The target is an anti-sigma regulatory factor, a serine/threonine protein kinase from Bacillales.

Target sequence: MNNYEEELKLLVKKADDISRAMDMTDEIANKMGFIHYDRLFLRLVTEEACMNAYEYCQKTNQQGFWICWDHNHKDCLSIFIKHRGKKFAITPMNGTNRGLRGRGLHLIVNLMDYVQVQGCGEYVELVMTKCITQNLKEGIGY

Starting nanobody, numbered sequentially along the chain: QVQLVESGGGLVQVGGSLRLSCVVSGSIDNLPRIGWYRQAPGKRREMVADILFNDRTNYAGSVKGRFTISRDNAKKTSYLQMNNVKPEDTGVYYCRLRTGSSYWGQGTQVTVSS

Predicted structure:
Amino acid sequence: MNNYEEELKLLVKKADDISRAMDMTDEIANKMGFIHYDRLFLRLVTEEACMNAYEYCQKTNQQGFWICWDHNHKDCLSIFIKHRGKKFAITPMNGTNRGLRGRGLHLIVNLMDYVQVQGCGEYVELVMTKCITQNLKEGIGY
Amino acid sequence: QVQLVESGGGLVQVGGSLRLSCVVSGSIDNLPRIGWYRQAPGKRREMVADILFNDRTNYAGSVKGRFTISRDNAKKTSYLQMNNVKPEDTGVYYCRLRTGSSYWGQGTQVTVSS
Repeated sequence: MNNYEEELKLLVKKADDISRAMDMTDEIANKMGFIHYDRLFLRLVTEEACMNAYEYCQKTNQQGFWICWDHNHKDCLSIFIKHRGKKFAITPMNGTNRGLRGRGLHLIVNLMDYVQVQGCGEYVELVMTKCITQNLKEGIGY
Repeated sequence: QVQLVESGGGLVQVGGSLRLSCVVSGSIDNLPRIGWYRQAPGKRREMVADILFNDRTNYAGSVKGRFTISRDNAKKTSYLQMNNVKPEDTGVYYCRLRTGSSYWGQGTQVTVSS
């Protein structure tokens, strides 16, 4: 198969790997042309999602989880976090959530364009997507 | 566990139309990005079109204005409407689902004849 898309992933097993994931997200976002403010949000979202998964994996005796980037769409970056577990609900920050995972991810819902949790057999995958902000008129081309 | 099955390929005359379908089955709930690629004999597989969760689409320049991608989330199906087909559209068309992994179908042959 031709490798016309770069598949980038990282196995997160320890806390230092989270910092590496944040740096990878920032570098990818920079190469894609996200503005500095959105890059900071993407770093923060990566940290929150990874910490949430890390804590879940420790409580459930899993040795680690995968983070994956789909950076090959023209304007949108998708980030996936995959580990064993069951689907969970994510609620807005001002909502009530008594579930194991949902409260820690409110920030992500507010900062990303798309957030979903999906099942795949015994695995669960958090899907987060942000698209480049279309603010091309006032600051450019005059 | 996740399977993609393309259908709708076949022989079509220049200027004609054809609709391809890709059904995603198995234990997966959502289609974050699903699209179509094609491979002509002796050439590399190339992107034709894809569609994201928010219905943003992307098309190869060679098919823009002639092909339309769509999806039906309830049926976990993607469609590629091919209008005004040309000889260069001949090839094997593959469906691809991108999640944290890439899933590919086995392909469906499209042959454009004059």

All structures and effects described here are computed predictions, not measurements, and real binding may differ.

What happens when the first step makes the replacement Leu52Phe in the binder's CDR2?

Prediction: It is disfavored by the calculation. Like leucine, phenylalanine rests against the target's His73 and Cys76, and it also reaches Thr129. Binder Arg33 gains packing against target Asp70, but binder Pro32 loses its contact with target Phe80. The ring may be bulky enough to disturb the neighboring fit. The starting design remains the current lead.

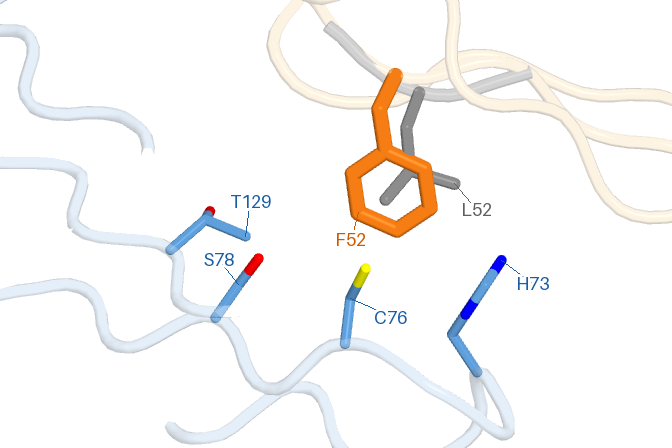
Leu52Phe beside target His73, Cys76 and Thr129, with the old side chain gray, the new one orange and target residues blue. Each close-up shows one of several predicted models, with close polar atoms joined by dashes; some don't hold up in repeat predictions, and the text doesn't count them.

How does the binder fare with Ser102Glu, in CDR3?

Prediction: Predicted binding is reduced. Serine forms a hydrogen bond with target Glu7, whereas glutamate loses that bond and only grazes target Tyr4. A negative charge is probably a poor substitute for a hydroxyl beside an acidic partner.

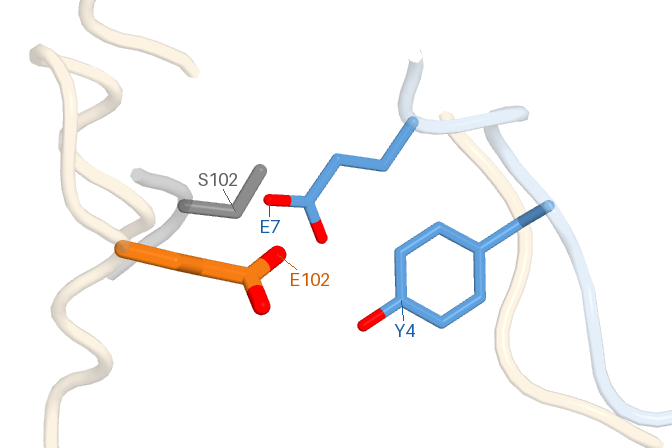
Ser102Glu with target Tyr4 and Glu7.

What does an aromatic ring do in CDR1, through Ile28Tyr?

Prediction: The replacement is predicted to be harmless, with no clear gain. Isoleucine lightly brushes target Gln118 and Gly119, while tyrosine settles against Gln118. However, binder Asp29 loses its own packing there, and binder Ser27 loses its hydrogen bond to target Gly121. These changes may cancel out, and Ile28 stays.

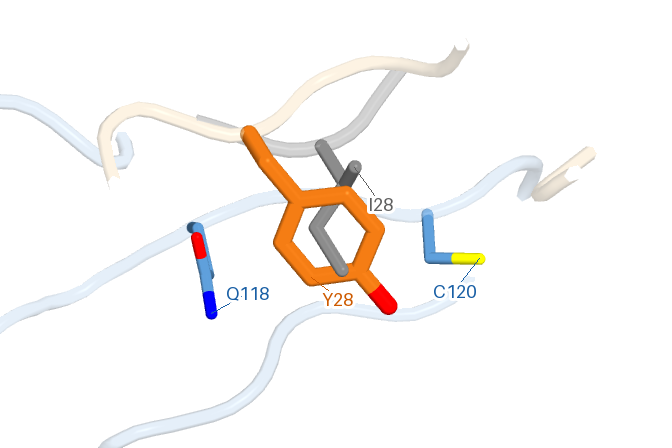
Ile28Tyr near target Gln118 and Cys120, with the old binder overlaid on the new pose.

What follows from placing an acid in CDR3 with Ser101Asp?

Prediction: This step is expected to enhance affinity. Serine scarcely reaches target Lys82, but aspartate forms a salt bridge with it. Unlike the acid tried at binder position 102, this one finds an opposite charge, which likely explains the gain. Asp101 becomes part of the current lead.

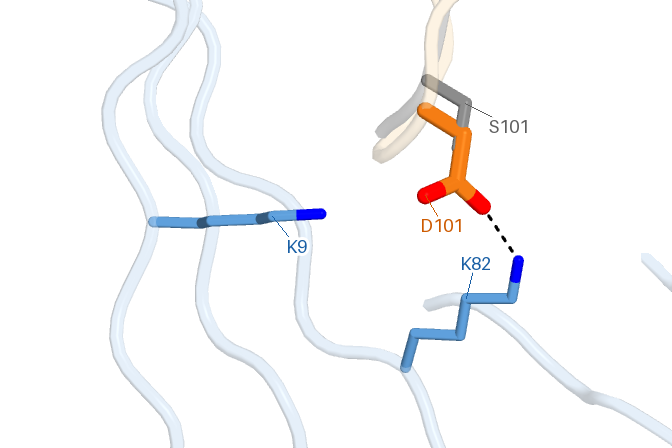
Ser101Asp with target Lys9 and Lys82.

And if the same loop receives another acid, through Arg98Asp?

Prediction: The calculation strongly disfavors it. Arginine lies against target Asp70 and donates a hydrogen bond to the backbone of target Trp69. With aspartate, no reliable arrangement of the complex emerges. Presumably the short acid cannot replace that bond and is repelled by Asp70. Arg98 is retained.

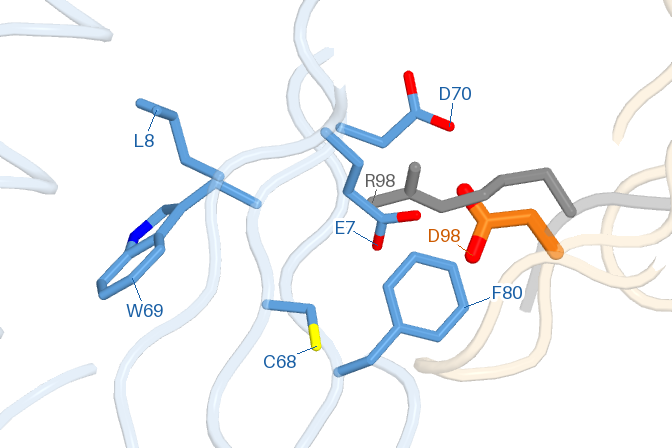
Arg98Asp among target residues including Trp69 and Asp70.

Does an added methyl group matter in CDR1, as in Ser27Thr?

Prediction: Predicted binding is essentially unchanged. Both residues carry a hydroxyl and both hydrogen-bond to the backbone of target Gly121. The methyl appears to add nothing, and the current lead keeps serine.

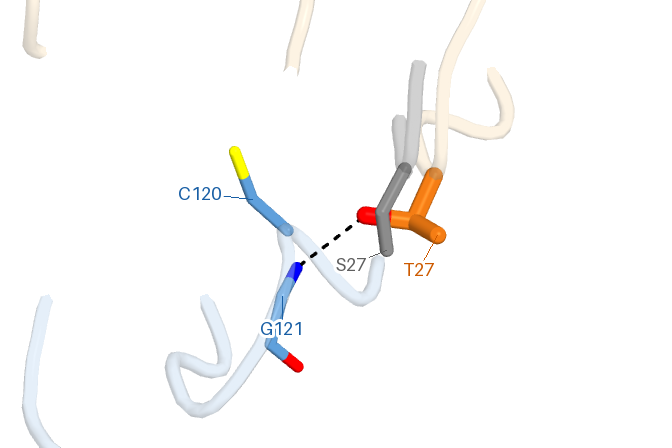
Ser27Thr with target Cys120 and Gly121.

What about removing that hydroxyl with Ser27Ala?

Prediction: Affinity is expected to stay about the same. Alanine still bonds to target Gly121, backbone to backbone, so the hydroxyl seems dispensable. A salt bridge between binder Arg56 and target Asp75 also disappears, at no evident net cost. The replacement is not carried forward.

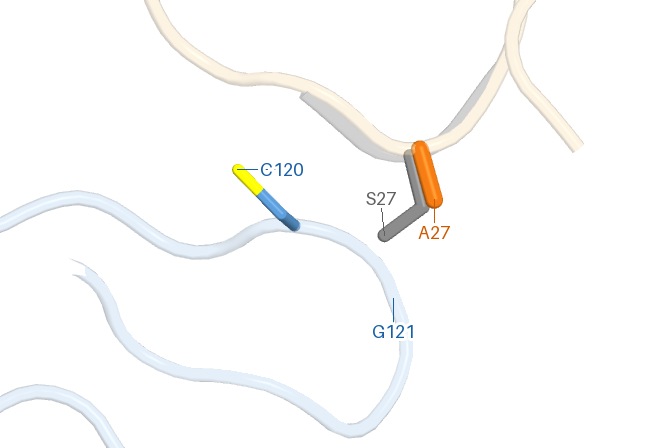
Ser27Ala beside target Cys120 and Gly121.

Back in CDR2, what comes of Leu52Tyr?

Prediction: It is predicted to be harmful. Tyrosine keeps leucine's contacts with target His73 and Cys76. Some packing is gained elsewhere, but CDR1 loses hydrogen bonds to target Gly119 and Gly121, and binder Pro32 again parts from target Phe80. Both aromatic replacements thus cost CDR1 contacts, suggesting that a ring here shifts how the binder sits. The current lead stands.

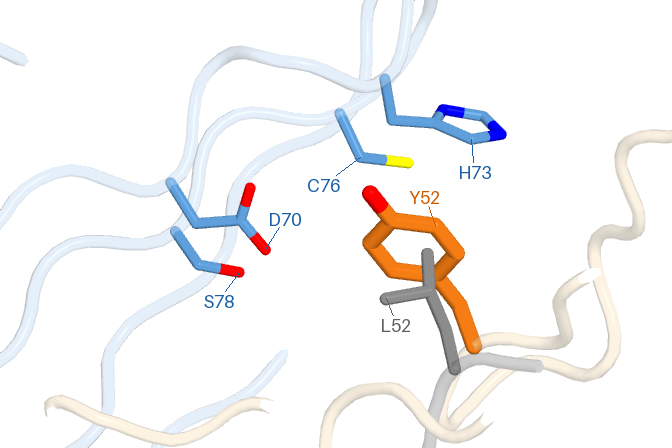
Leu52Tyr with target Asp70, His73, Cys76 and Ser78.

How does the same position respond to leucine's isomer, in Leu52Ile?

Prediction: Predicted binding is improved. Isoleucine touches the same target residues, His73 and Cys76, and binder Asp50 gains a hydrogen bond to His73. Moving the branch without adding bulk may let these neighbors fit more closely. Ile52 joins Asp101 in the current lead.

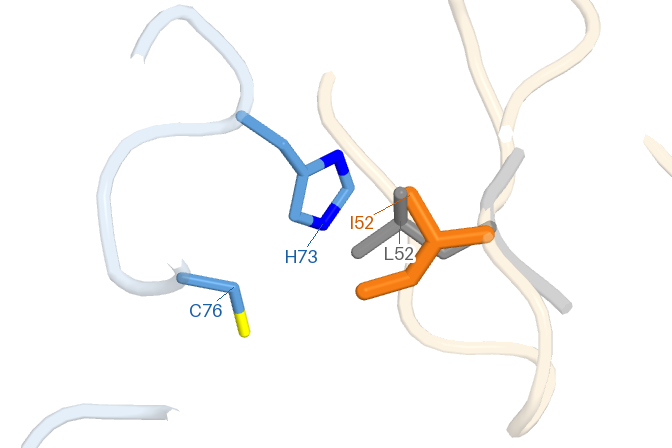
Leu52Ile with target His73 and Cys76.

What is the effect of Ile28Thr, which puts a smaller, polar residue in CDR1?

Prediction: It is expected to reduce affinity sharply. Isoleucine makes only glancing contact with target Gln118, Gly119 and Cys120, yet the threonine variant cannot be placed on the target with confidence. The contacts do not explain this. Since tyrosine is tolerated, a large, mostly nonpolar side chain may support the loop's shape. Ile28 is kept.

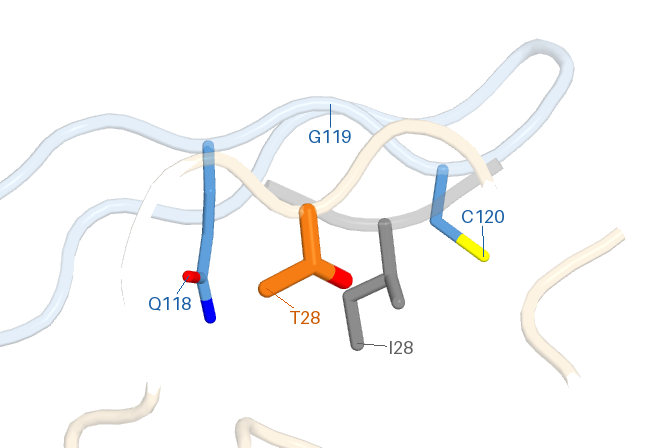
Ile28Thr near target Gln118, Gly119 and Cys120.

Does Ser27Thr behave any differently now that the binder carries Ile52?

Prediction: Once more the calculation shows no clear preference. Serine now bonds to target Gly121 backbone to backbone, and threonine keeps that link while adding another to the same backbone. The extra bond may merely replace one to water. Serine stays.

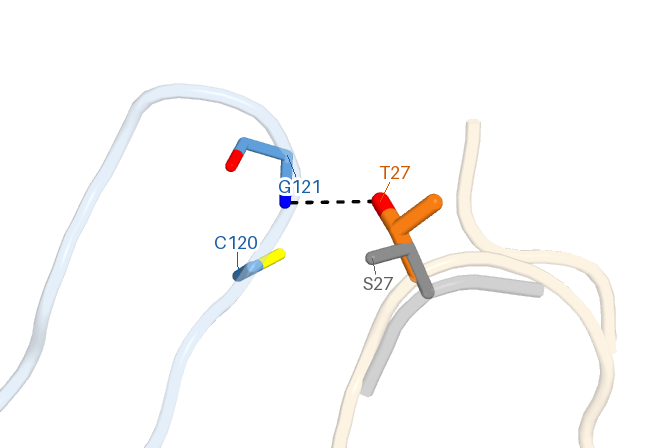
Ser27Thr in the Ile52 binder, with target Cys120 and Gly121.

What happens when CDR3 trades a ring for a branched chain, in Tyr103Ile?

Prediction: This step is predicted to be very harmful. Tyrosine only skims target Cys120, but with isoleucine the position of the binder becomes uncertain. So faint a contact cannot account for the result, and the ring may instead help organize the nanobody itself. The replacement is dropped.

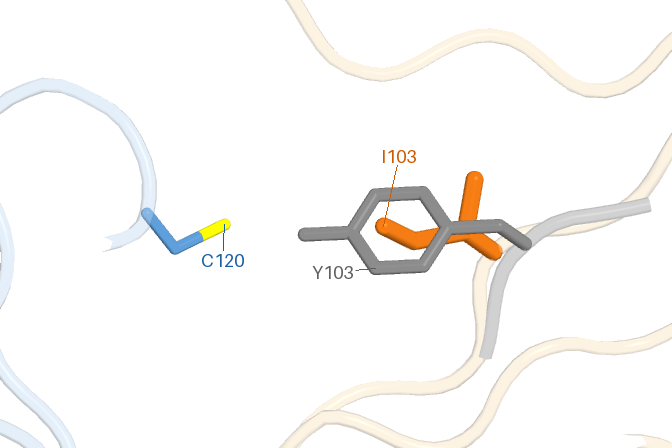
Tyr103Ile with target Cys120.

What if the glycine in CDR3 acquires a side chain, through Gly100Gln?

Prediction: Predicted binding is greatly reduced. Glycine's backbone forms a hydrogen bond with target Glu125, while the glutamine variant gives no trustworthy complex. With the loop this close to the target, a long polar side chain plausibly cannot be accommodated. The current lead is unaltered.

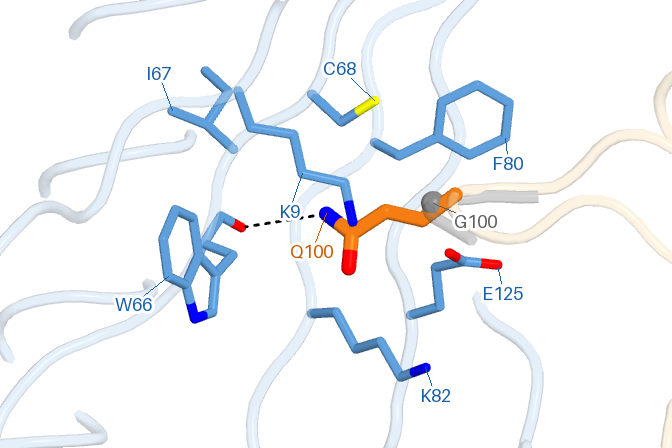
Gly100Gln among target residues including Cys68, Phe80, Lys82 and Glu125.

How does the neighboring binder position take Asp101Ala?

Prediction: It is heavily disfavored by the calculation. The salt bridge to target Lys82 vanishes, leaving alanine in marginal contact with target Glu7. Aspartate outperforms both serine and alanine here, which points to its charge as the useful feature. It remains in place.

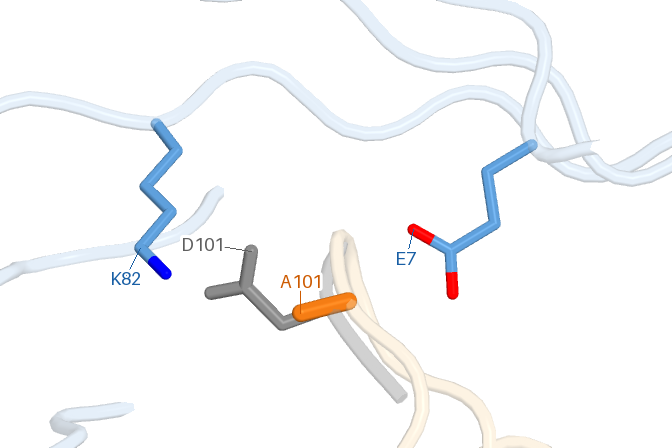
Asp101Ala with target Glu7 and Lys82.

Does exchanging one positive residue for another matter in CDR2, as in Arg56Lys?

Prediction: The exchange is predicted to be harmless but no more than that. Lysine preserves the salt bridge to target Asp75 and the contact with target Cys76, while leaning on target Leu136 instead of Cys131. Either long, basic side chain seems to serve, and the current lead keeps arginine.

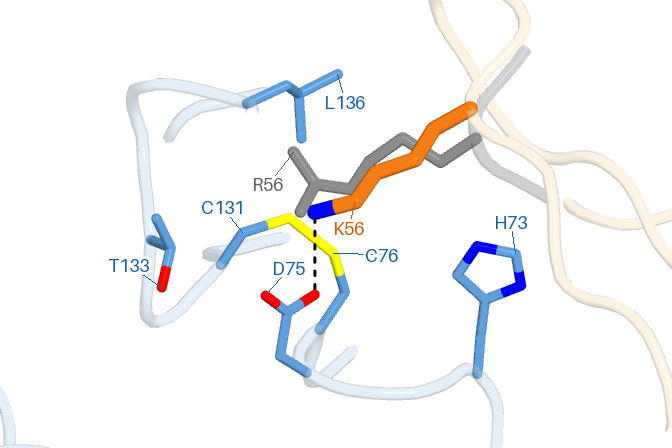
Arg56Lys with target Asp75, Cys76, Cys131 and Leu136.

What does a single methyl group do in CDR3, through Gly100Ala?

Prediction: The calculation favors it. Alanine retains glycine's backbone hydrogen bond to target Glu125 and nestles against the target's Cys68, Phe80 and Lys82. Binder Thr99 also gains a hydrogen bond to Glu125. A small, largely nonpolar hollow would explain why alanine suits this site and glutamine does not. Ala100 is carried forward.

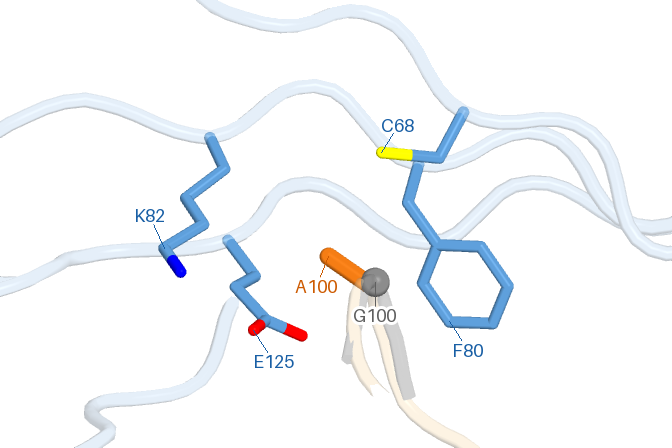
Gly100Ala with target Cys68, Phe80, Lys82 and Glu125.

The best design overall combines Leu52Ile, Gly100Ala and Ser101Asp, and its predicted binding is greatly improved over the start, with a confidently modelled interface.

Final sequence: QVQLVESGGGLVQVGGSLRLSCVVSGSIDNLPRIGWYRQAPGKRREMVADIIFNDRTNYAGSVKGRFTISRDNAKKTSYLQMNNVKPEDTGVYYCRLRTADSYWGQGTQVTVSS

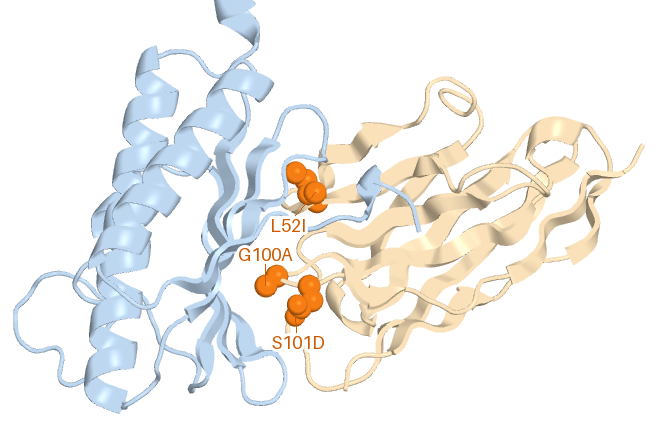
The final complex, with the target pale blue, the binder pale orange and the side chains that differ from the start as orange spheres.

What, then, does this target want from a binder? In CDR3, the predictions favor a small nonpolar residue at 100 against target Cys68 and Phe80, surrounded by well-matched polar groups: arginine at 98 for target Trp69 and Asp70, aspartate at 101 for target Lys82 despite the nearby Glu125, and serine at 102 for target Glu7. In CDR2, they favor a compact, branched isoleucine at 52 against target His73 and Cys76.

Other parts of the modelled interface go untested. Binder Asp29, Arg33 and Arg96 form salt bridges with target Lys87, Asp70 and Glu5, respectively, while binder Pro32, Tyr37 and Phe53 supply packing.

Binder positions 27 and 56 tolerate the conservative replacements tried. The predictions argue against aromatic rings at 52, acids at 98 or 102, a long polar side chain at 100 and loss of the charge at 101. They also favor keeping a large hydrophobic residue at 28 and tyrosine at 103, a reminder that a side chain can matter even when it makes little contact with the target.